Interviewer: The target is a DUF302 domain-containing protein from Actinomycetes: MAIEYVLRTALERHIINTRRHFTDVIGDIRAEIDARETTGGQVDRLVLARCGEVDPDRATALAPGVSRLVRLVLDKPSTTAELARTLPDVGLYCPVSILVQQITDGGTRLSYDSVASAIAVHQDEAATAVAQSFDAEILEMLRRIADRD

The starting nanobody, numbered sequentially along its chain, is: QVQLQESGGGLVQPGGSLRLSCAASGFTSDSVYLNWVRQAPGEGREWVSSIFLWLRYTYYADSVKGRFTIARDNVKNTLYLLMDSLKSDDTAVYYCARSRSMREAHRVQADSWGQGTQVTVSS

Predicted structure:
């Protein structure tokens, strides 16, 4: 006998708009992650787990106002493992996704759903604090990259 | 040590086609751009087209959009510019160049340049 439960949660989606070129933003994200990897030695650091493209060269146009779309998947393995020990459904949200959109008339949109908001329904203060620290690291990086000249 | 070497230029009639090649080696990162830049006689250098090496996204100057195609063969480390519907004002020396951003590319700033190849569009 299968039993289904529905949990409803309110996600916080952070949307950052910049005039910087789409590929400059993507390249800077990767360069920052690559730099952290080459310094080695630290136990829990951001890594690029996957890059998923929506194929921009197919014949079908994206939604109006968006010409290209890339999903960057980032992980912080020790942090992810820590959260998963008490809240296994964090596996739905980690590794995290950053959605990067090229806006047709120029500029770039970055979108990120906070892990803290995704797990808030569980009312676990310790897990929420860990997720908030992780979210802050991601968002600080994205804001810095978005504000570069 | 990035090395860029162009080839494939020549004389072509208006409305004709030409393919330029750039042998490109020595990259340590693919989060960079390869560019085509041209210089007509007596003019400054003009940005033509760029490709972002990592994900192969392309950019074109309005003057060439729809007529020129930039492409990369990763196996051969070769950049191409496929030029169709050529006009007399496409006559220029074409350069292959590497930039670290689109801002640099648009400003015709590059950290590595090829020697150039001449394209002449004439009756």
């Amino acid at each position: 006998m299968a039993i289904e439960y529905v949990l409803r949660t309110a996600l916080e989606r952070h949307i950052i708009n910049t005039r910087r070129h789409f590929t400059d933003v993507i390249g800077d994200i990767r360069a920052e992650i690559d730099a952290r990897e080459t310094t080695g030695g630290q136990v829990d650091r951001l890594v690029l787990a996957r890059c998923g493209e929506v194929d921009p060269d197919r014949a079908t146009a994206l939604a109006p106002g968006v010409s290209r779309l890339v999903r960057l998947v980032l992980d912080k393995p020790s942090t992810t493992a820590e959260l998963a020990r008490t809240l296994p459904d964090v596996g739905l949200y980690c590794p995290v996704s950053i959605l990067v959109q090229q806006i047709t008339d120029g500029g770039t949109r970055l979108s990120y759903d906070s892990v803290a908001s995704a797990i808030a329904v569980h009312q676990d203060e310790a897990a929420t604090a860990v997720a908030q620290s992780f979210d802050a690291e991601i968002l600080e990086m994205l804001r810095r990259i978005a504000d570069r000249d | 040590q990035v090395q860029l070497q162009e080839s494939g230029g020549g004389l072509v009639q208006p409305g004709g086609s030409l393919r330029l090649s750039c042998a490109a080696s020595g990259f340590t990162s693919d989060s960079v751009y390869l560019n085509w830049v041209r210089q007509a006689p007596g003019e400054g250098r003009e940005w033509v087209s760029s490709i972002f090496l990592w994900l192969r996204y392309t950019y074109y100057a309005d003057s060439v959009k729809g007529r020129f195609t930039i492409a990369r063969d990763n196996v051969k480390n070769t950049l191409y510019l496929l030029m169709d519907s050529l006009k007399s004002d496409d006559t220029a020396v074409y350069y292959c160049a590497r930039s670290r951003s689109m801002r640099e590319a648009h400003r015709v700033q590059a950290d590595s340049w090829g020697q150039g190849t001449q394209v002449t569009v004439s009756s």

Designer: All structures and binding effects here are computed predictions, not laboratory measurements.

Interviewer: Is the nanobody's Leu55Lys version a better binder than its parent, the starting design?

Designer: No, it is predicted to be far poorer. Leu55, in CDR2, rests against target Ile26, Cys51 and Glu53, while the lysine candidate has no reliable placement. A charge probably suits this partly nonpolar patch badly.

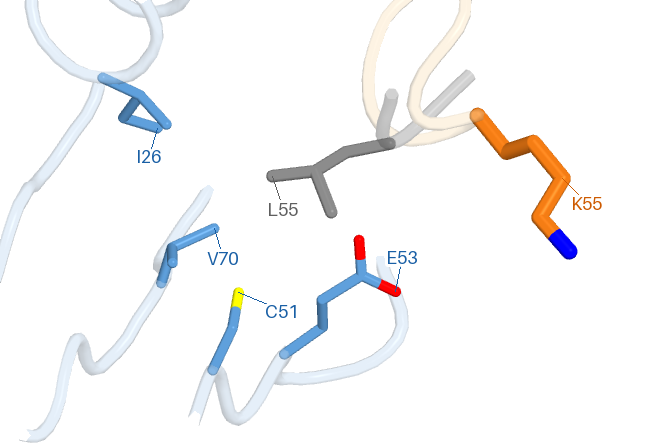
Leu55Lys overlaid on the parent's pose, with the old side chain gray, the new one orange, and target Ile26, Cys51 and Glu53 blue. These views use one predicted model apiece and draw its polar contacts as dashes; the description keeps to bonds found in a majority of the models.

Interviewer: Where does Leu55Arg land relative to the parent?

Designer: Far below it in the predictions, with no dependable pose. Target Glu53 offers an opposite charge, but that apparently cannot replace leucine's packing.

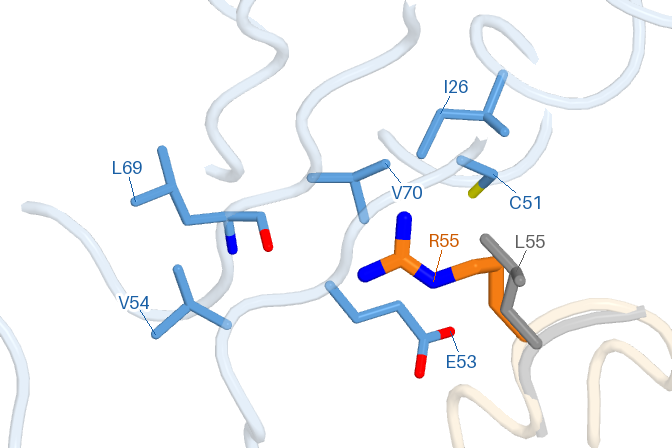
Leu55Arg overlaid on the parent's pose, near target Ile26, Cys51 and Glu53.

Interviewer: Is Leu55Asn a gain-of-affinity substitution?

Designer: No, predicted affinity drops sharply, and the placement is uncertain. Asparagine is neutral and roughly leucine's size, which suggests that nonpolar character itself matters here.

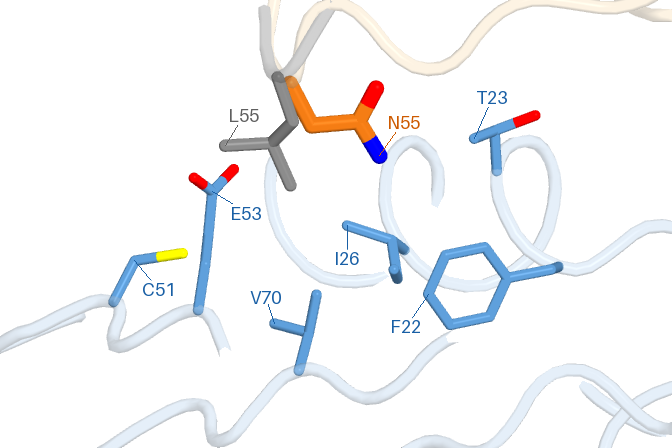
Leu55Asn overlaid on the parent's pose, near target Ile26, Cys51 and Val70.

Interviewer: Is the effect of Ser101Gly on affinity positive, negative or null?

Designer: Essentially null, as modelled, so the parent stays. Either residue at this CDR3 position only grazes target Asp24. Binder Arg103 gains a salt bridge to target Asp149, without evident benefit.

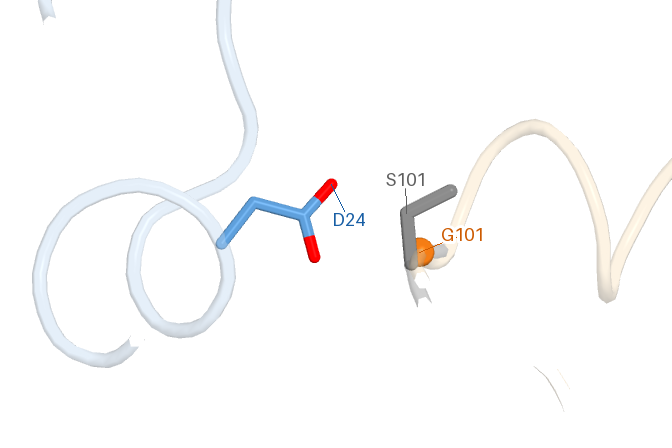
Ser101Gly beside target Asp24.

Interviewer: For binding, is Trp54Asp an improvement or a regression?

Designer: A large predicted regression. Trp54, in CDR2, lies against target Ile26, Arg30 and Leu48. Aspartate yields no convincing complex, plausibly because a small charged group cannot cover that surface.

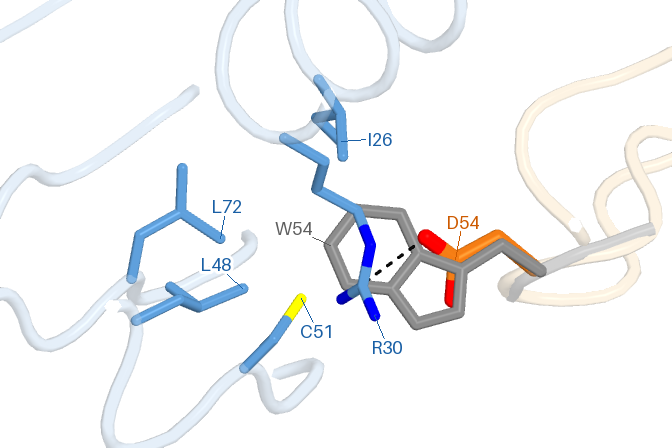
Trp54Asp with target Ile26, Arg30 and Leu48.

Interviewer: Does the Tyr59Phe candidate bind better than the parent?

Designer: No, they are predicted to be on par, and tyrosine stays. Without its hydroxyl, this CDR2 residue loses a hydrogen bond to target Thr23 and most of its contact. New packing of binder Phe52 against target Ile26 and Gly27 may compensate.

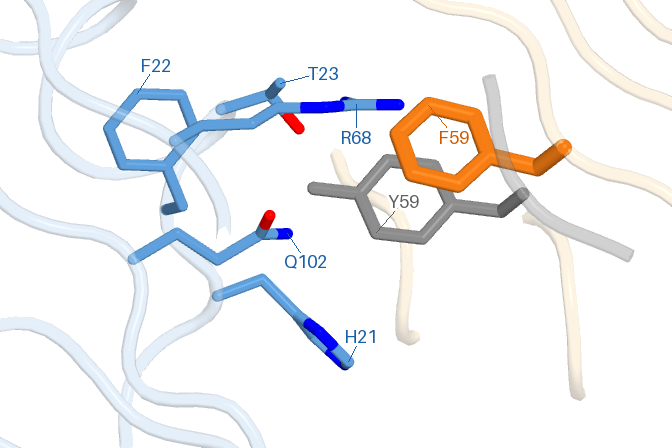
Tyr59Phe with target His21, Thr23 and Arg68.

Interviewer: Where does Tyr57Lys together with Met102Lys land?

Designer: Far below the parent, by prediction. Tyr57, in CDR2, contacts target Phe22, Thr23, Pro56, Arg68 and Val70. Met102, in CDR3, touches target His21, and its backbone hydrogen-bonds to target Asp24. The candidate cannot be placed reliably, and neither substitution can be blamed alone.

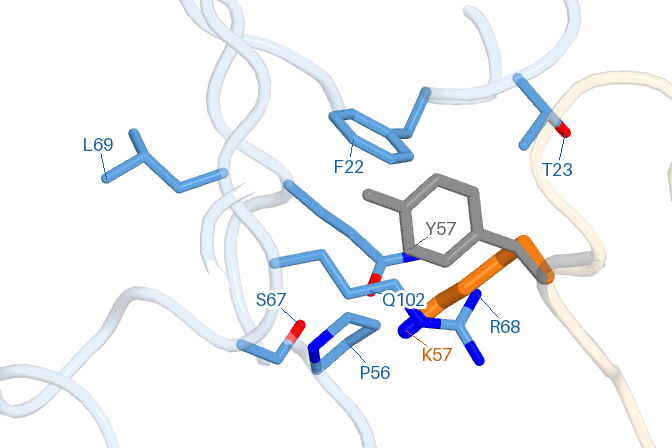
Tyr57Lys overlaid on the parent's pose, near target Phe22, Thr23 and Arg68.

Interviewer: Does Ser31Ile gain affinity?

Designer: Yes, predicted affinity improves, and this becomes the parent. Serine, in CDR1, touches only target Gly27, whereas isoleucine also reaches Arg30 and Ala31 on the same helix. That broader nonpolar contact probably helps, as may a new salt bridge from binder Arg103 to target Asp149.

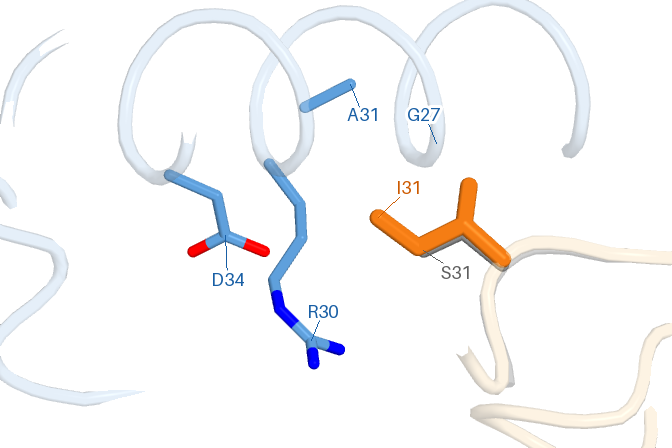
Ser31Ile with target Gly27, Arg30 and Ala31.

Interviewer: Is Tyr57Leu positive, negative or null for affinity?

Designer: Positive in the predictions, so it is carried forward. In the parent, tyrosine contacts target Phe22, Thr23, Glu53, Arg68 and Val70, and hydrogen-bonds to Glu53. Leucine keeps only Thr23 and Arg68, so the contacts don't explain the gain.

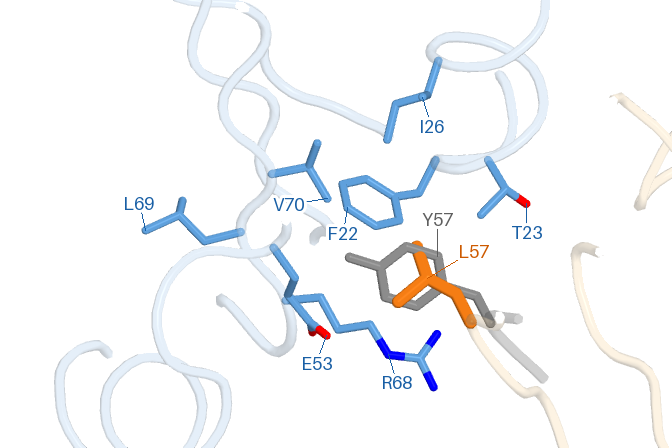
Tyr57Leu with target Phe22, Thr23, Glu53 and Arg68.

Interviewer: Is Thr58Tyr an improvement or a regression?

Designer: A large regression in computed binding. Either residue at this CDR2 position hydrogen-bonds to target Arg68 through its backbone. However, binder Tyr33 loses its hydrogen bond to the backbone of target Asp24, and binder Tyr59 its bond to target Thr23. The bulky ring may shift the surrounding interface.

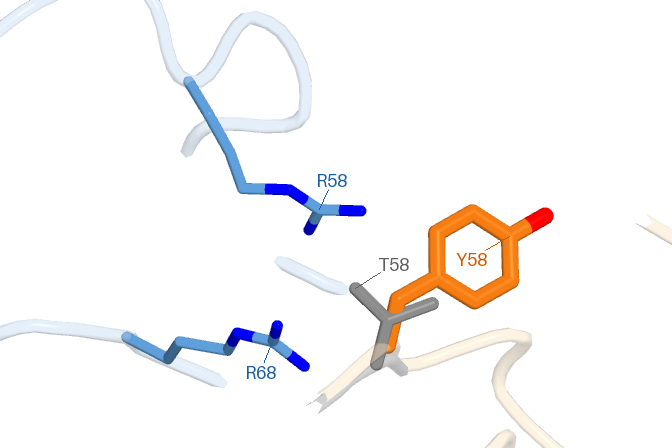
Thr58Tyr with target Arg58 and Arg68.

Interviewer: Is the Trp54Phe version a better binder than the parent?

Designer: No, it is expected to be much poorer. Both rings contact target Ile26, Arg30, Leu48 and Cys51, though binder Tyr59 loses its hydrogen bond to target Thr23. The contacts explain little, but tryptophan's larger face may fill the site better.

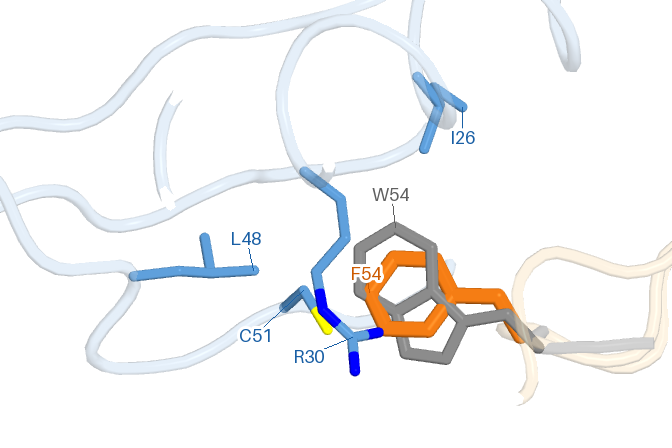
Trp54Phe with target Ile26, Arg30, Leu48 and Cys51.

Interviewer: Where does the candidate with Tyr33Trp and Tyr59Ile land?

Designer: Above the parent in predicted binding, so both substitutions are kept. In CDR1, Trp33 retains tyrosine's packing and hydrogen bond with target Thr23 but drops the bonds to Asp24. Ile59 leaves target Thr23 for His21, and binder Phe52 gains target Ile26 and Gly27. Better packing may outweigh the lost hydrogen bonds, though neither substitution can be credited separately.

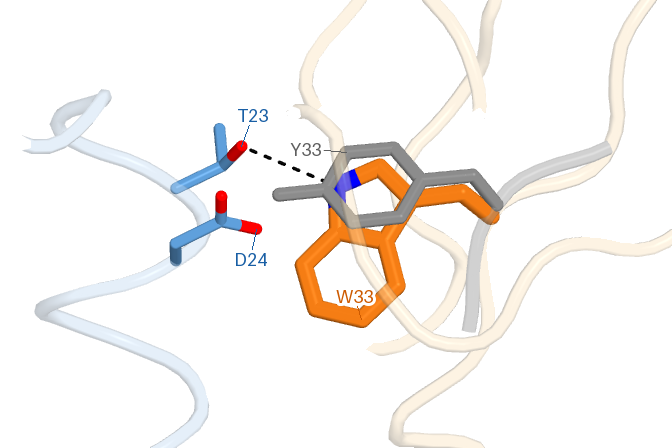
Tyr33Trp with target Thr23 and Asp24.

Interviewer: Does Leu57His raise affinity?

Designer: No, it greatly reduces modelled affinity. Leu57 now sits against target Phe22, Thr23, Glu53 and Val70. Histidine hydrogen-bonds to target Arg68 but gives up Glu53 and Val70, while binder Phe52 loses target Ile26 and Gly27. The polar bond seems a poor trade for that packing.

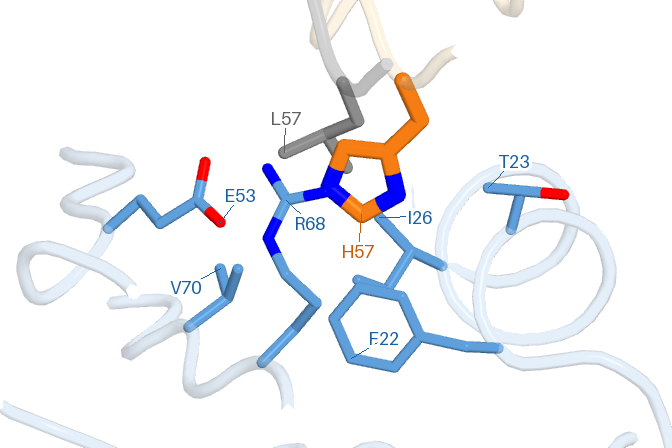
Leu57His with target Phe22, Thr23, Arg68 and Val70.

Interviewer: Is the effect of Ser101Ile positive, negative or null?

Designer: Strongly negative, as computed. Serine only brushes target Asp24, yet isoleucine leaves no trustworthy pose. Since glycine is tolerated in an earlier parent, a bulky branched side chain may crowd the loop.

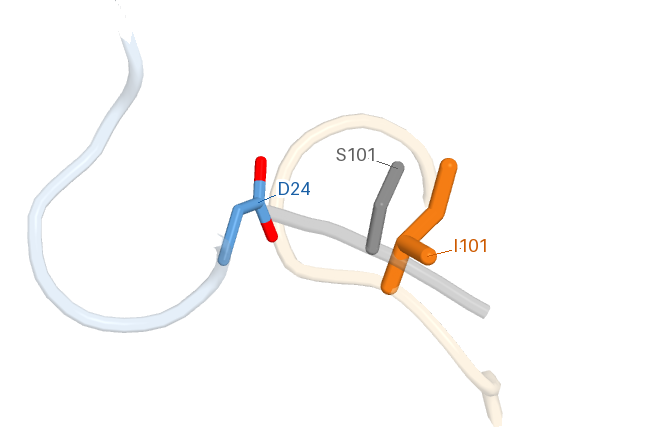
Ser101Ile beside target Asp24.

Interviewer: Does Met102Asp improve binding or set it back?

Designer: It is predicted to set it far back. Methionine leans on target His21 with its backbone bonded to Asp24, whereas aspartate gives no settled placement. It probably sacrifices that packing and brings like charges together.

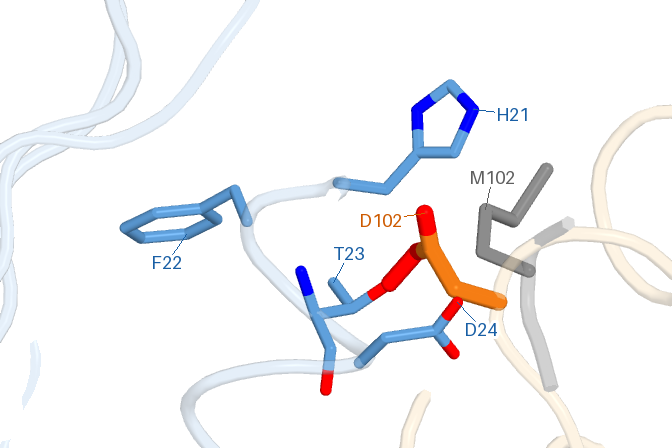
Met102Asp with target His21 and Asp24.

Interviewer: Does Leu57Tyr make a better binder than the parent?

Designer: No, a far poorer one, by prediction. Tyrosine keeps target Thr23, touches Arg68 and hydrogen-bonds to target Gln102, but loses Phe22, Glu53 and Val70. Binder Thr58 also loses its backbone bond to target Arg68. Leucine thus wins in both backgrounds, perhaps by fitting more easily than a ring.

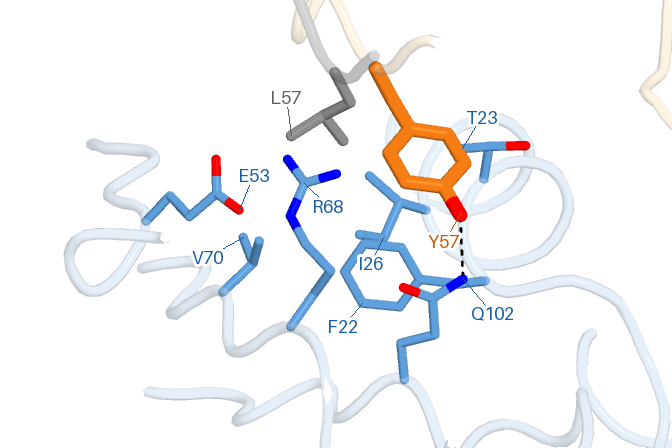
Leu57Tyr with target Thr23, Arg68 and Gln102.

Interviewer: Where does Leu55Phe land against the parent?

Designer: Far below it in modelled binding. Leucine here contacts target Cys51, while the phenylalanine candidate has no credible pose. Phenylalanine is nonpolar too, so size and shape probably matter as well.

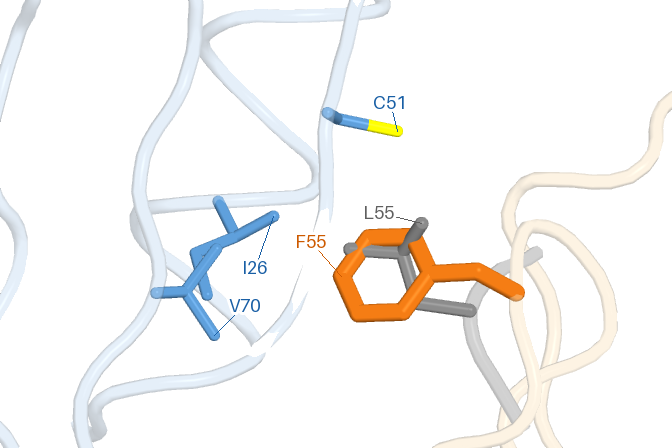
Leu55Phe with target Ile26, Cys51 and Val70.

Interviewer: Is Trp33Asn a gain-of-affinity substitution?

Designer: No, expected affinity falls steeply. Tryptophan both covers target Thr23 and hydrogen-bonds to it, and with asparagine the complex is uncertain. Asparagine can form hydrogen bonds, so the missing feature is probably the aromatic surface that tyrosine and tryptophan share.

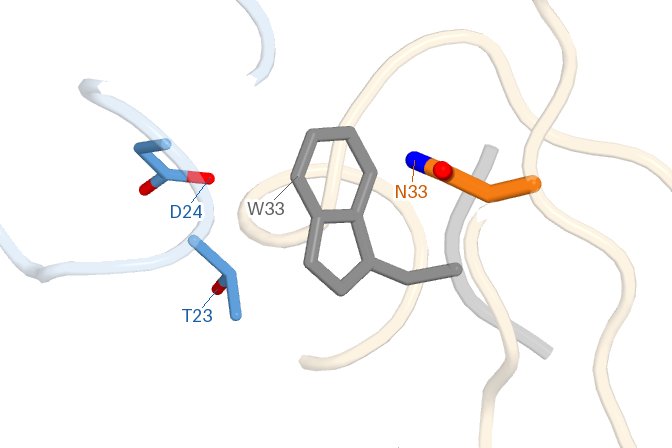
Trp33Asn with target Thr23 and Asp24.

Interviewer: Which candidate is best overall?

Designer: The one carrying Ser31Ile, Tyr33Trp, Tyr57Leu and Tyr59Ile. It is predicted to bind far better than the start, with moderate confidence in its interface. Its sequence is: QVQLQESGGGLVQPGGSLRLSCAASGFTSDIVWLNWVRQAPGEGREWVSSIFLWLRLTIYADSVKGRFTIARDNVKNTLYLLMDSLKSDDTAVYYCARSRSMREAHRVQADSWGQGTQVTVSS

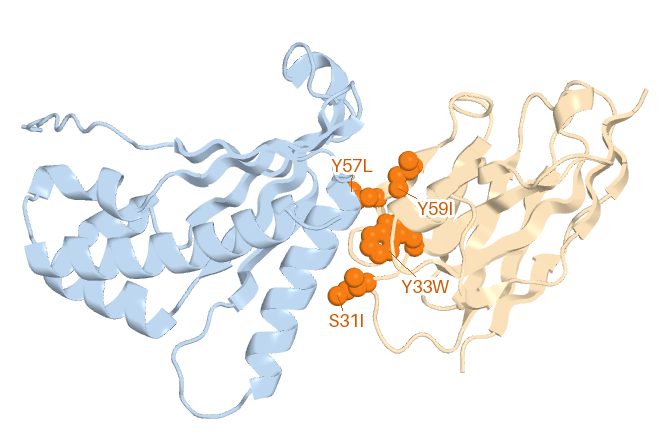
The final complex, with the target pale blue, the binder pale orange, and side chains that differ from the start as orange spheres.

Interviewer: What does this target want from a binder?

Designer: The predictions favor closely fitted, mostly nonpolar packing on the target's helix from Phe22 to Ala31 and the neighboring strands. In the binder's CDR2, that means tryptophan's broad ring at 54 and medium-sized aliphatic leucines at 55 and 57. In CDR1, they favor isoleucine at 31 and a hydrogen-bonding aromatic at 33, with tryptophan supported only alongside Ile59.

Binder Met102 supplies packing on target His21. Binder Phe52, Arg103 and Asp30, which forms a salt bridge with target Arg30, also make contacts, but no candidate varies them.

The predictions argue against charged or polar residues or a phenyl ring at 55, smaller side chains at 54, histidine or tyrosine at 57, a small polar residue at 33, added bulk at 58 or 101, and negative charge at 102. An extra hydrogen bond does not appear worth the loss of well-fitted packing.